An arginine projecting from a loop, with a leucine and an isoleucine nearby, distinguished the binding site on the target, a BPSL0067 family protein from Pseudoduganella aquatica. The binder was a nanobody (VHH) of 112 residues. All structures and effects on binding described here came from computation, and none from experiment.

Target sequence: MPYTYSKVDDLQKTDMVGSHQCVALVQVYAGAPSTLAWRKGDDVVGNAAIKKGTAIATFIDAKYPNRSTGNHAAFYLKDGVGGIYIMDQWKTKPGGKVSSRFIPRLGKHKKGRFIRPSNNADAYSIIE

Starting nanobody: EVQLVESGGGLVQAGGSLRLSCVASGITVEDALLAWYRQPPGNERDWVATIFRERTFYADSVKGRFTVSRDNAKNTLYLQMNSLEPEDTATYYCWDMDRQIWGQGTLVTVSS

The two are predicted to dock like this:
Amino acid sequence: MPYTYSKVDDLQKTDMVGSHQCVALVQVYAGAPSTLAWRKGDDVVGNAAIKKGTAIATFIDAKYPNRSTGNHAAFYLKDGVGGIYIMDQWKTKPGGKVSSRFIPRLGKHKKGRFIRPSNNADAYSIIE
Amino acid sequence: EVQLVESGGGLVQAGGSLRLSCVASGITVEDALLAWYRQPPGNERDWVATIFRERTFYADSVKGRFTVSRDNAKNTLYLQMNSLEPEDTATYYCWDMDRQIWGQGTLVTVSS
């Protein structure tokens, strides 16, 4: 079952929450559990059923990685041309506020790994 | 240290053109994931354009008028802005998306 926050647009310019890491945003506002419990849902790109405010993340082997880099979590906002808009936070984000941004589709390397996963719309799936 | 330095802003009349530059040091623009953002007075930073290798992406509001490009030999990112409108008035920033480094910005003012 996806985790959603219907008032996601109201988060723009608000103070960061929790640890200020990206996962805290979806945990605090949408009630997402510990990242160990996250399961990879449907892909975000091309998903006509996805709702604004759905919690999304990058996954490796269907799990959210326990790594310092290369992983990210956010709220889905809307499709854009060649990518998606997301609402997110991270500890060192300039301005220190929750804010929206555009993430382009970058596809995969020839070996099948997503190019730059945290900044690549193709790498995002619904958190379930 | 990674630095991004924008230049080329100024006052221009509506319908005019301007080219912004973002000179990078400490990274190689050829393989970087780079974007232009702009912050209109009293507003948030809005996405303008992104470039990665041979791929470019544009916000609807600037598509067809703005072109992002780079010169690898000069390690410089460019934003060519044509058919400027008063609504394009903003401070323009370049951004290294992976390293999350912003430049200091360059002010563009478009008068009627």
């Amino acid at each position: 079952m996806p985790y959603t926050y219907s008032k996601v647009d109201d988060l723009q310019k608000t103070d960061m929450v929790g640890s200020h890491q990206c996962v805290a945003l979806v945990q605090v506002y949408a009630g997402a559990p510990s990242t160990l419990a996250w399961r990879k849902g449907d892909d975000v790109v091309g998903n006509a059923a996805i709702k604004k405010g759905t919690a999304i993340a990058t996954f490796i082997d269907a799990k959210y990685p326990n790594r310092s880099t290369g992983n990210h979590a956010a709220f889905y906002l809307k499709d854009g041309v060649g990518g998606i808009y997301i609402m997110d936070q991270w500890k060192t984000k300039p301005g220190g506020k929750v804010s929206s941004r555009f993430i382009p589709r970058l596809g995969k390397h020839k070996k099948g790994r997503f190019i730059r996963p945290s900044n690549n719309a193709d790498a995002y799936s619904i958190i379930e | 240290e990674v630095q991004l330095v924008e230049s080329g802003g100024g006052l221009v009349q509506a319908g005019g053109s301007l080219r912004l530059s973002c000179v990078a040091s400490g990274i190689t623009v050829e393989d970087a994931l780079l974007a232009w953002y702009r912050q209109p007075p009293g507003n948030e930073r809005d996405w303008v354009a992104t470039i990665f290798r041979e791929r470019t992406f544009y916000a609807d509001s600037v598509k067809g008028r703005f072109t992002v490009s780079r010169d690898n030999a000069k390690n410089t990112l460019y934003l060519q802005m044509n058919s400027l409108e008063p609504e394009d008035t903003a401070t323009y920033y370049c951004w290294d998306m992976d390293r999350q480094i912003w430049g200091q910005g360059t002010l563009v003012t478009v008068s009627s």

Residues were numbered sequentially along each chain, without an antibody numbering scheme. In the starting model, binder D31 and D98 formed salt bridges with that arginine, target R116. CDR2 lay over the target's P104 and L106, CDR3 reached its W90 and N119, and framework residues met its Q12, K13, Y85, P94 and F102. Each candidate was made from the best design so far, called the reference, and compared with it.

## Candidate 1: F52Y

Binder F52, in CDR2, rested against target L106, I115 and R116, and F52Y added a hydroxyl to its ring. The predicted verdict was a loss in binding. The tyrosine kept the same neighbors, and binder L33 gained contact with R116, so the contacts did not explain the decline. The starting design remained the reference.

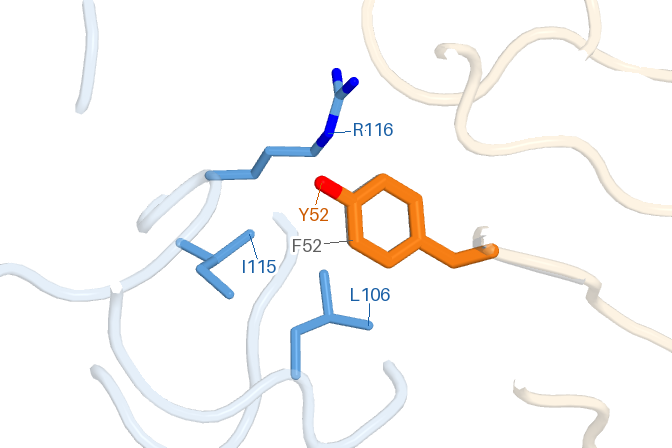
F52Y beside target L106, I115 and R116, with the old side chain in gray, the new one in orange and target residues in blue. In every panel, a dashed line is a polar contact in that particular model; the text goes by what most predictions agree on, which may be fewer bonds.

## Candidate 2: F52N

F52N put a small, polar amide in place of the ring that met target L106, I115 and R116. In the model, this rendered the binder far less sticky toward the target. No reliable bound arrangement emerged. Asparagine probably offered too little nonpolar surface, with no charge to compensate. F52 was retained.

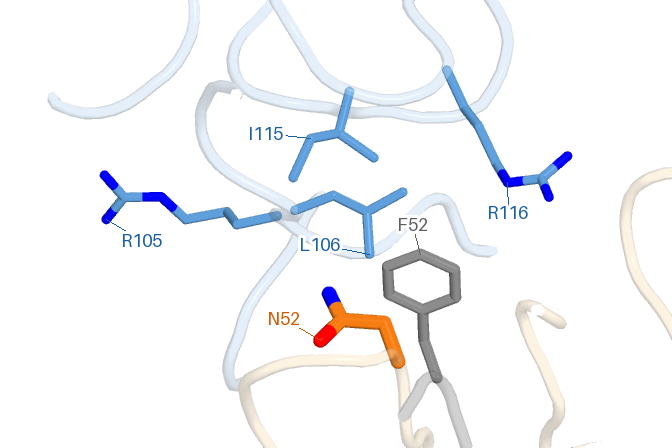
F52N with target R105, L106, I115 and R116.

## Candidate 3: F52I

F52I exchanged the same ring, at target L106, I115 and R116, for a branched aliphatic side chain. Put simply, the binder was predicted to hold the target far less tightly. The complex could not be modelled with confidence. Hydrophobicity alone appeared insufficient, perhaps because isoleucine lacks the reach and flat face of phenylalanine. The reference was unchanged.

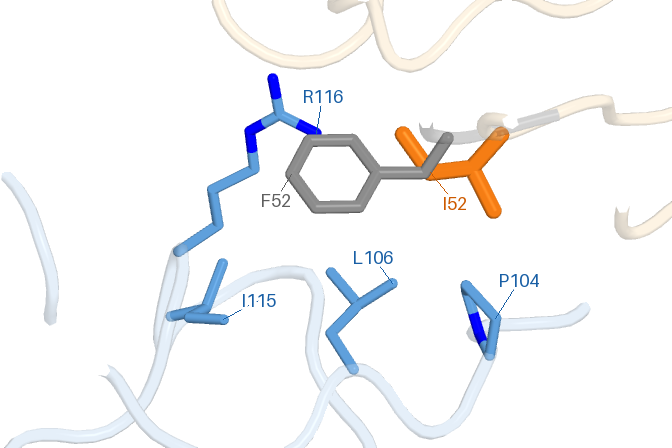
F52I with target P104, L106, I115 and R116.

## Candidate 4: R55V

Binder R55, in CDR2, lay along target L106 and hydrogen-bonded to its backbone. With R55V, predicted binding went down sharply, and the binder's placement became uncertain. Valine is short and has no side-chain donor, so it presumably could not supply that hydrogen bond, although an effect on the shape of CDR2 was also possible. R55 was kept.

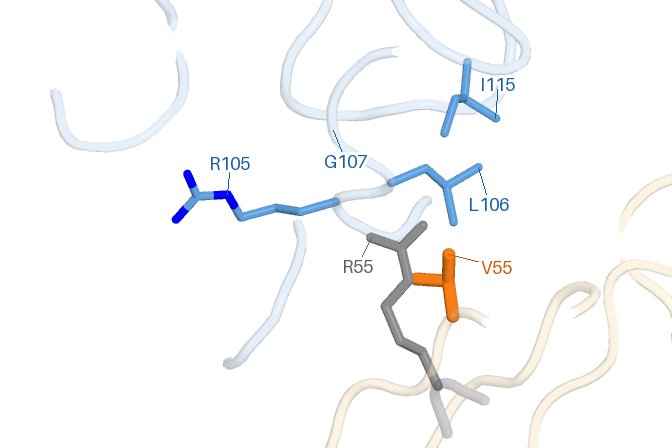
R55V with target R105, L106, G107 and I115.

## Candidate 5: L33N

Binder L33, in CDR1, touched target L106 and N119. L33N introduced a polar side chain of similar size, and the modelled interaction was severely undermined. No dependable complex was obtained. An amide is costly to bury without hydrogen-bonding partners, which may explain why it could not stand in for leucine. L33 stayed in the reference.

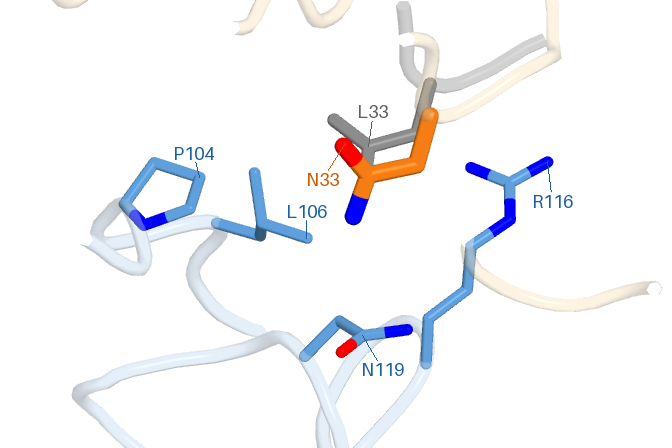
L33N with target P104, L106, R116 and N119.

## Candidate 6: F52E

F52E placed a negative charge where the binder's ring had met target L106, I115 and R116. The variant offered no clear gain or loss in predicted binding. Glutamate gave up I115, still touched L106 and R116, and formed a salt bridge with R116, while binder L33 shifted its contact from L106 to R116. The charge pair plausibly repaid the lost nonpolar contact, as neutral asparagine and isoleucine could not. The reference kept F52.

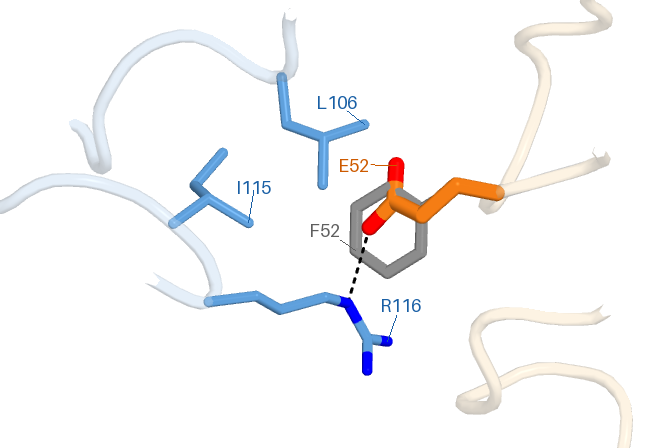
F52E with target L106, I115 and R116.

## Candidate 7: D98H

Binder D98, in CDR3, sat against target R116, formed a salt bridge with it and hydrogen-bonded to target N119. For D98H, the computed verdict was a large loss in binding. Histidine only grazed R116 and N119. Being bulkier and mostly uncharged, it was probably unable to reproduce the way the carboxylate served both partners. D98 was retained.

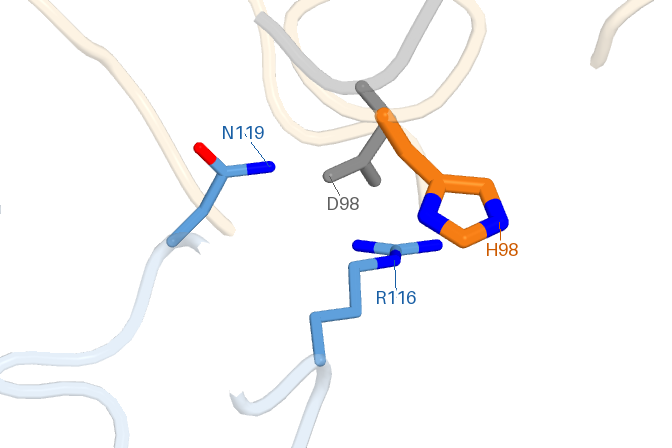
D98H with target R116 and N119.

## Candidate 8: Q100Y

Binder Q100, in CDR3, leaned on target W90 and made a hydrogen bond with it. In the model, Q100Y rendered the binder stickier toward the target. Tyrosine stayed against W90 without the hydrogen bond, and binder L33 lost contact with target L106. A broader flat surface against the indole may have been worth more than the polar bond. This candidate became the reference.

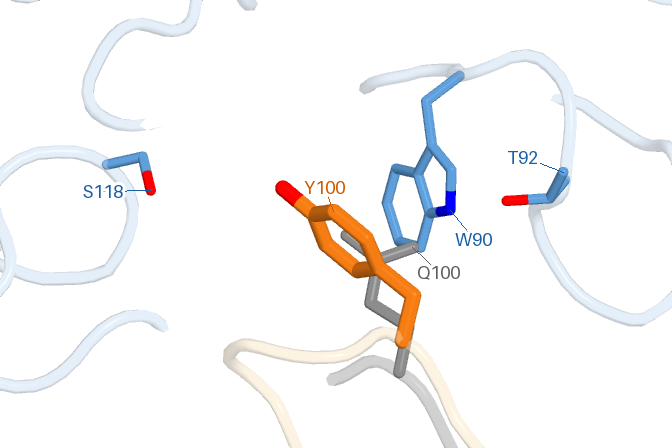
Q100Y with target W90, T92 and S118.

## Candidate 9: F57W

Binder F57, in CDR2, covered target G82, F102 and P104, and F57W enlarged its ring system. In short, the binder was predicted to grip the target more tightly. Tryptophan preserved those contacts, extended to target L106 and hydrogen-bonded to the backbone of G82. The indole likely suited this patch because it combined a wider nonpolar face with an NH donor, which phenylalanine lacks. The new reference carried both Y100 and W57.

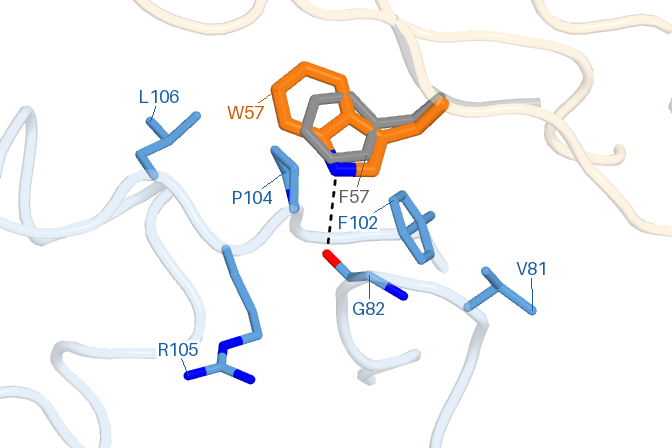
F57W with target V81, G82, F102, P104, R105 and L106.

## Candidate 10: R53Y

Binder R53, in CDR2, held a positive charge close to the similarly charged target R116. With R53Y, predicted binding stayed about where it was. Tyrosine made no persistent contact with the target. Any repulsion from R53 was therefore probably minor, as might be expected of a flexible side chain able to face solvent. R53 remained in the reference.

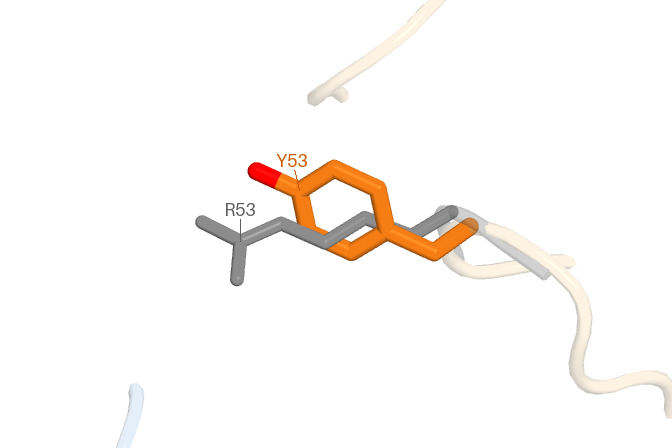
R53Y, with no target residue close enough to be drawn.

## Candidate 11: Y100W

Binder Y100 rested on target W90, and Y100W presented a larger aromatic group there. The modelled interaction was essentially undisturbed. Tryptophan maintained the W90 contact and also reached target R101. The added contact brought no evident benefit, suggesting that tyrosine already supplied what an aromatic ring could offer here. Y100 was not displaced.

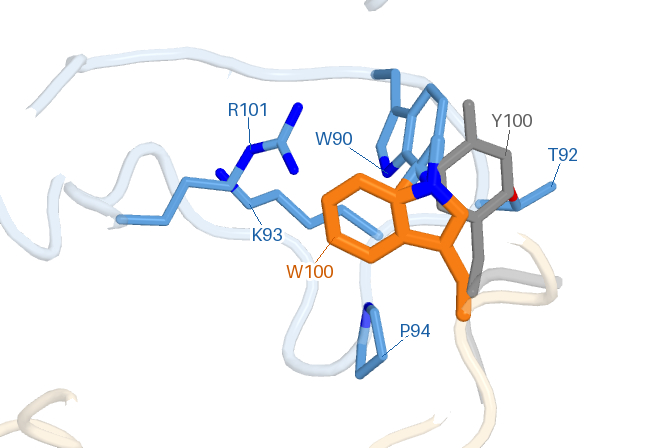
Y100W with target W90, T92, K93, P94 and R101.

## Candidate 12: F52I

F52I was tested again, now alongside W57 and Y100, where binder F52 still met target L106, I115 and R116. The variant was predicted to bind worse. This time the complex could be modelled: isoleucine touched only R116, and binder R53 no longer lay near that arginine. Losing L106 and I115 without gaining a salt bridge was the likely cause, consistent with the shorter side chain lacking reach. The replacement was dropped.

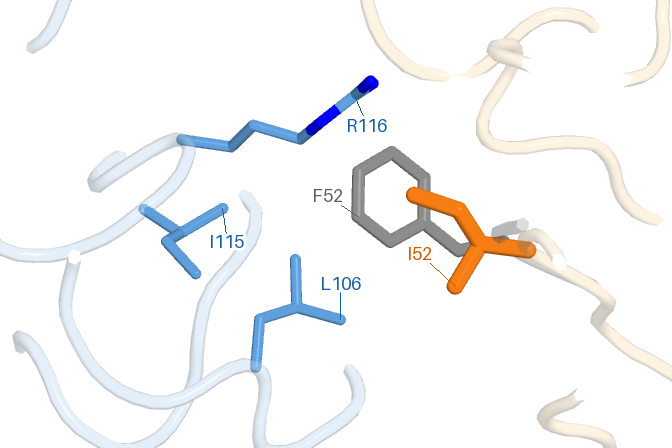
F52I with target L106, I115 and R116.

## Candidate 13: T50R

Binder T50, in CDR2, only brushed target F102 and P104. For T50R, which introduced a long, charged side chain, the predicted verdict was a heavy loss in binding. No trustworthy bound structure resulted. Arginine may have crowded this nonpolar patch or buried a charge without a partner. The reference kept T50.

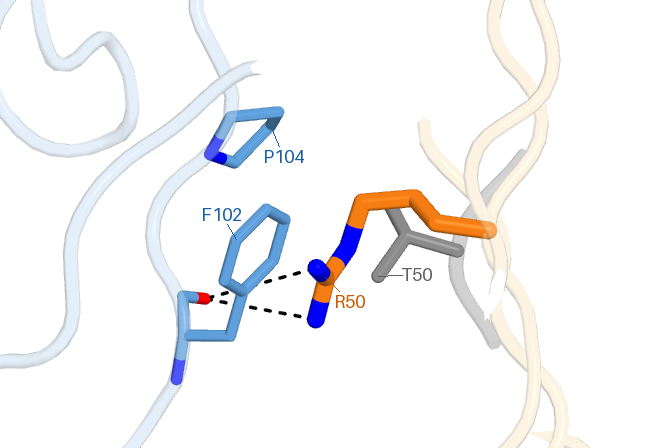
T50R with target F102 and P104.

## Candidate 14: T50A

T50A trimmed the same threonine, at the edge of target F102 and P104, to a methyl group. In the model, this left the binder less sticky toward the target. Alanine had no lasting target contact, and binder R53 was no longer close to target R116. Since both larger and smaller side chains fared worse, threonine may have filled a limited space or supported CDR2, doing more than its faint contacts implied. It was again retained.

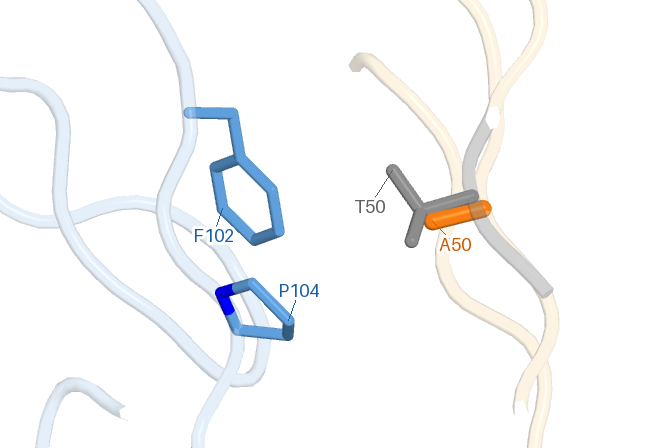
T50A with target F102 and P104.

## Candidate 15: A32G

Binder A32, in CDR1, made marginal contact with target R116, and A32G removed its methyl group. Put simply, the binder was expected to stick much as before. Glycine stayed at the fringe of R116. The methyl apparently contributed little, and the added backbone freedom had no evident effect. The reference did not change.

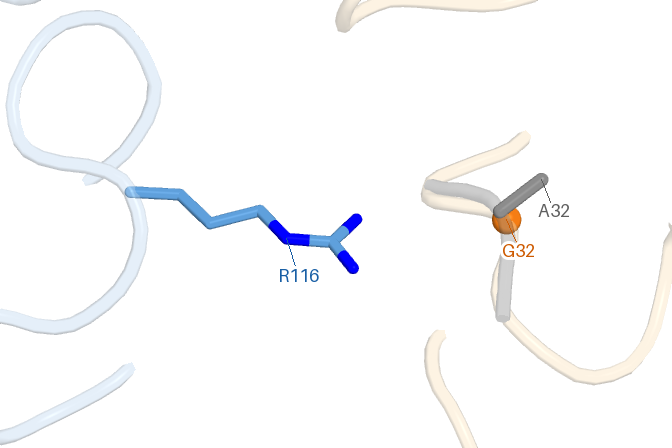
A32G with target R116.

## Candidate 16: Y100R

Binder Y100 lay against target W90, and Y100R exchanged its ring for a long, positively charged side chain. Predicted binding went up. Arginine remained on W90, although it brought a like charge near target R101. A cation–π interaction with the indole, unavailable to glutamine, tyrosine or tryptophan, could have outweighed that repulsion, but this was an inference. The candidate, carrying R100 and W57, became the reference.

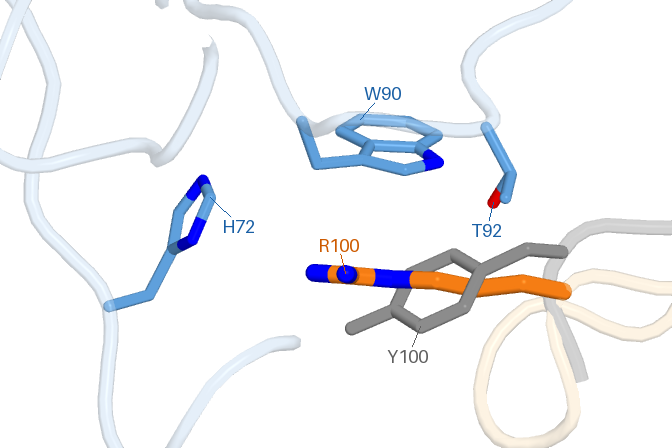
Y100R with target H72, W90 and T92.

## Candidate 17: R55Y

In this reference, binder R55 only skimmed target R105 and L106. With R55Y, the computed interaction was largely undisturbed. Tyrosine formed no stable target contact. The contrast with R55V may have reflected the background, since R55 no longer hydrogen-bonded to L106 and W57 now reached that residue. Valine was not retested, so a difference between the side chains themselves could not be excluded. R55 was retained.

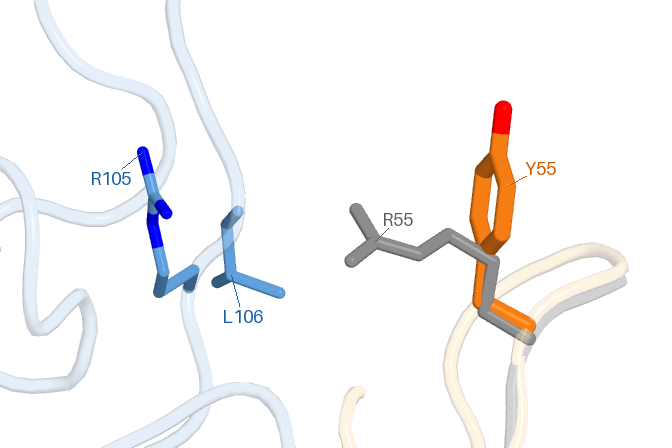
R55Y with target R105 and L106.

## The resulting design

The best design overall was candidate 16, which differed from the start by F57W and Q100R, the latter reached by way of tyrosine. It was predicted to bind far better than the starting nanobody, and its interface was modelled with confidence.

Final nanobody: EVQLVESGGGLVQAGGSLRLSCVASGITVEDALLAWYRQPPGNERDWVATIFRERTWYADSVKGRFTVSRDNAKNTLYLQMNSLEPEDTATYYCWDMDRRIWGQGTLVTVSS

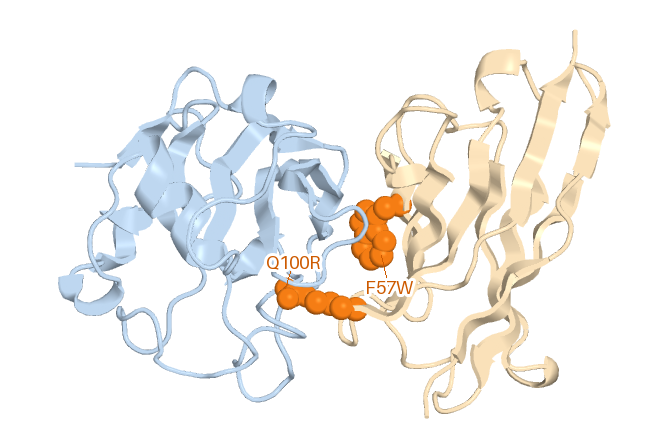
The whole final complex, with the target in pale blue, the binder in pale orange and the side chains that differ from the start as orange spheres.

## What the predictions favored

Around target R116, the predictions favored acidic partners. Binder D31 and D98 both formed salt bridges with it, and D98, which also bonded to target N119, could not be exchanged for histidine. Binder position 52 did best with phenylalanine across target L106, I115 and R116, or about equally with glutamate paired to R116. Nearby, leucine was strongly preferred to asparagine at binder position 33.

On the target surface formed by G82, F102, P104 and L106, the models favored tryptophan at binder position 57, offering a broad ring and a donor to the backbone, with threonine beside it at position 50. Against target W90, binder position 100 did best with arginine, followed by tyrosine or tryptophan and then glutamine. Binder Y37, E44, W47, W95, M97 and W102 also contacted the target in the final model but were never varied.

The replacements to avoid, by these predictions, were tyrosine, asparagine or isoleucine at binder position 52, asparagine at 33, arginine or alanine at 50, histidine at 98, and valine at 55 while the arginine there bonded to the target backbone. Peripheral changes, namely glycine at 32 and tyrosine at 53 or 55, were tolerated but brought no predicted gain.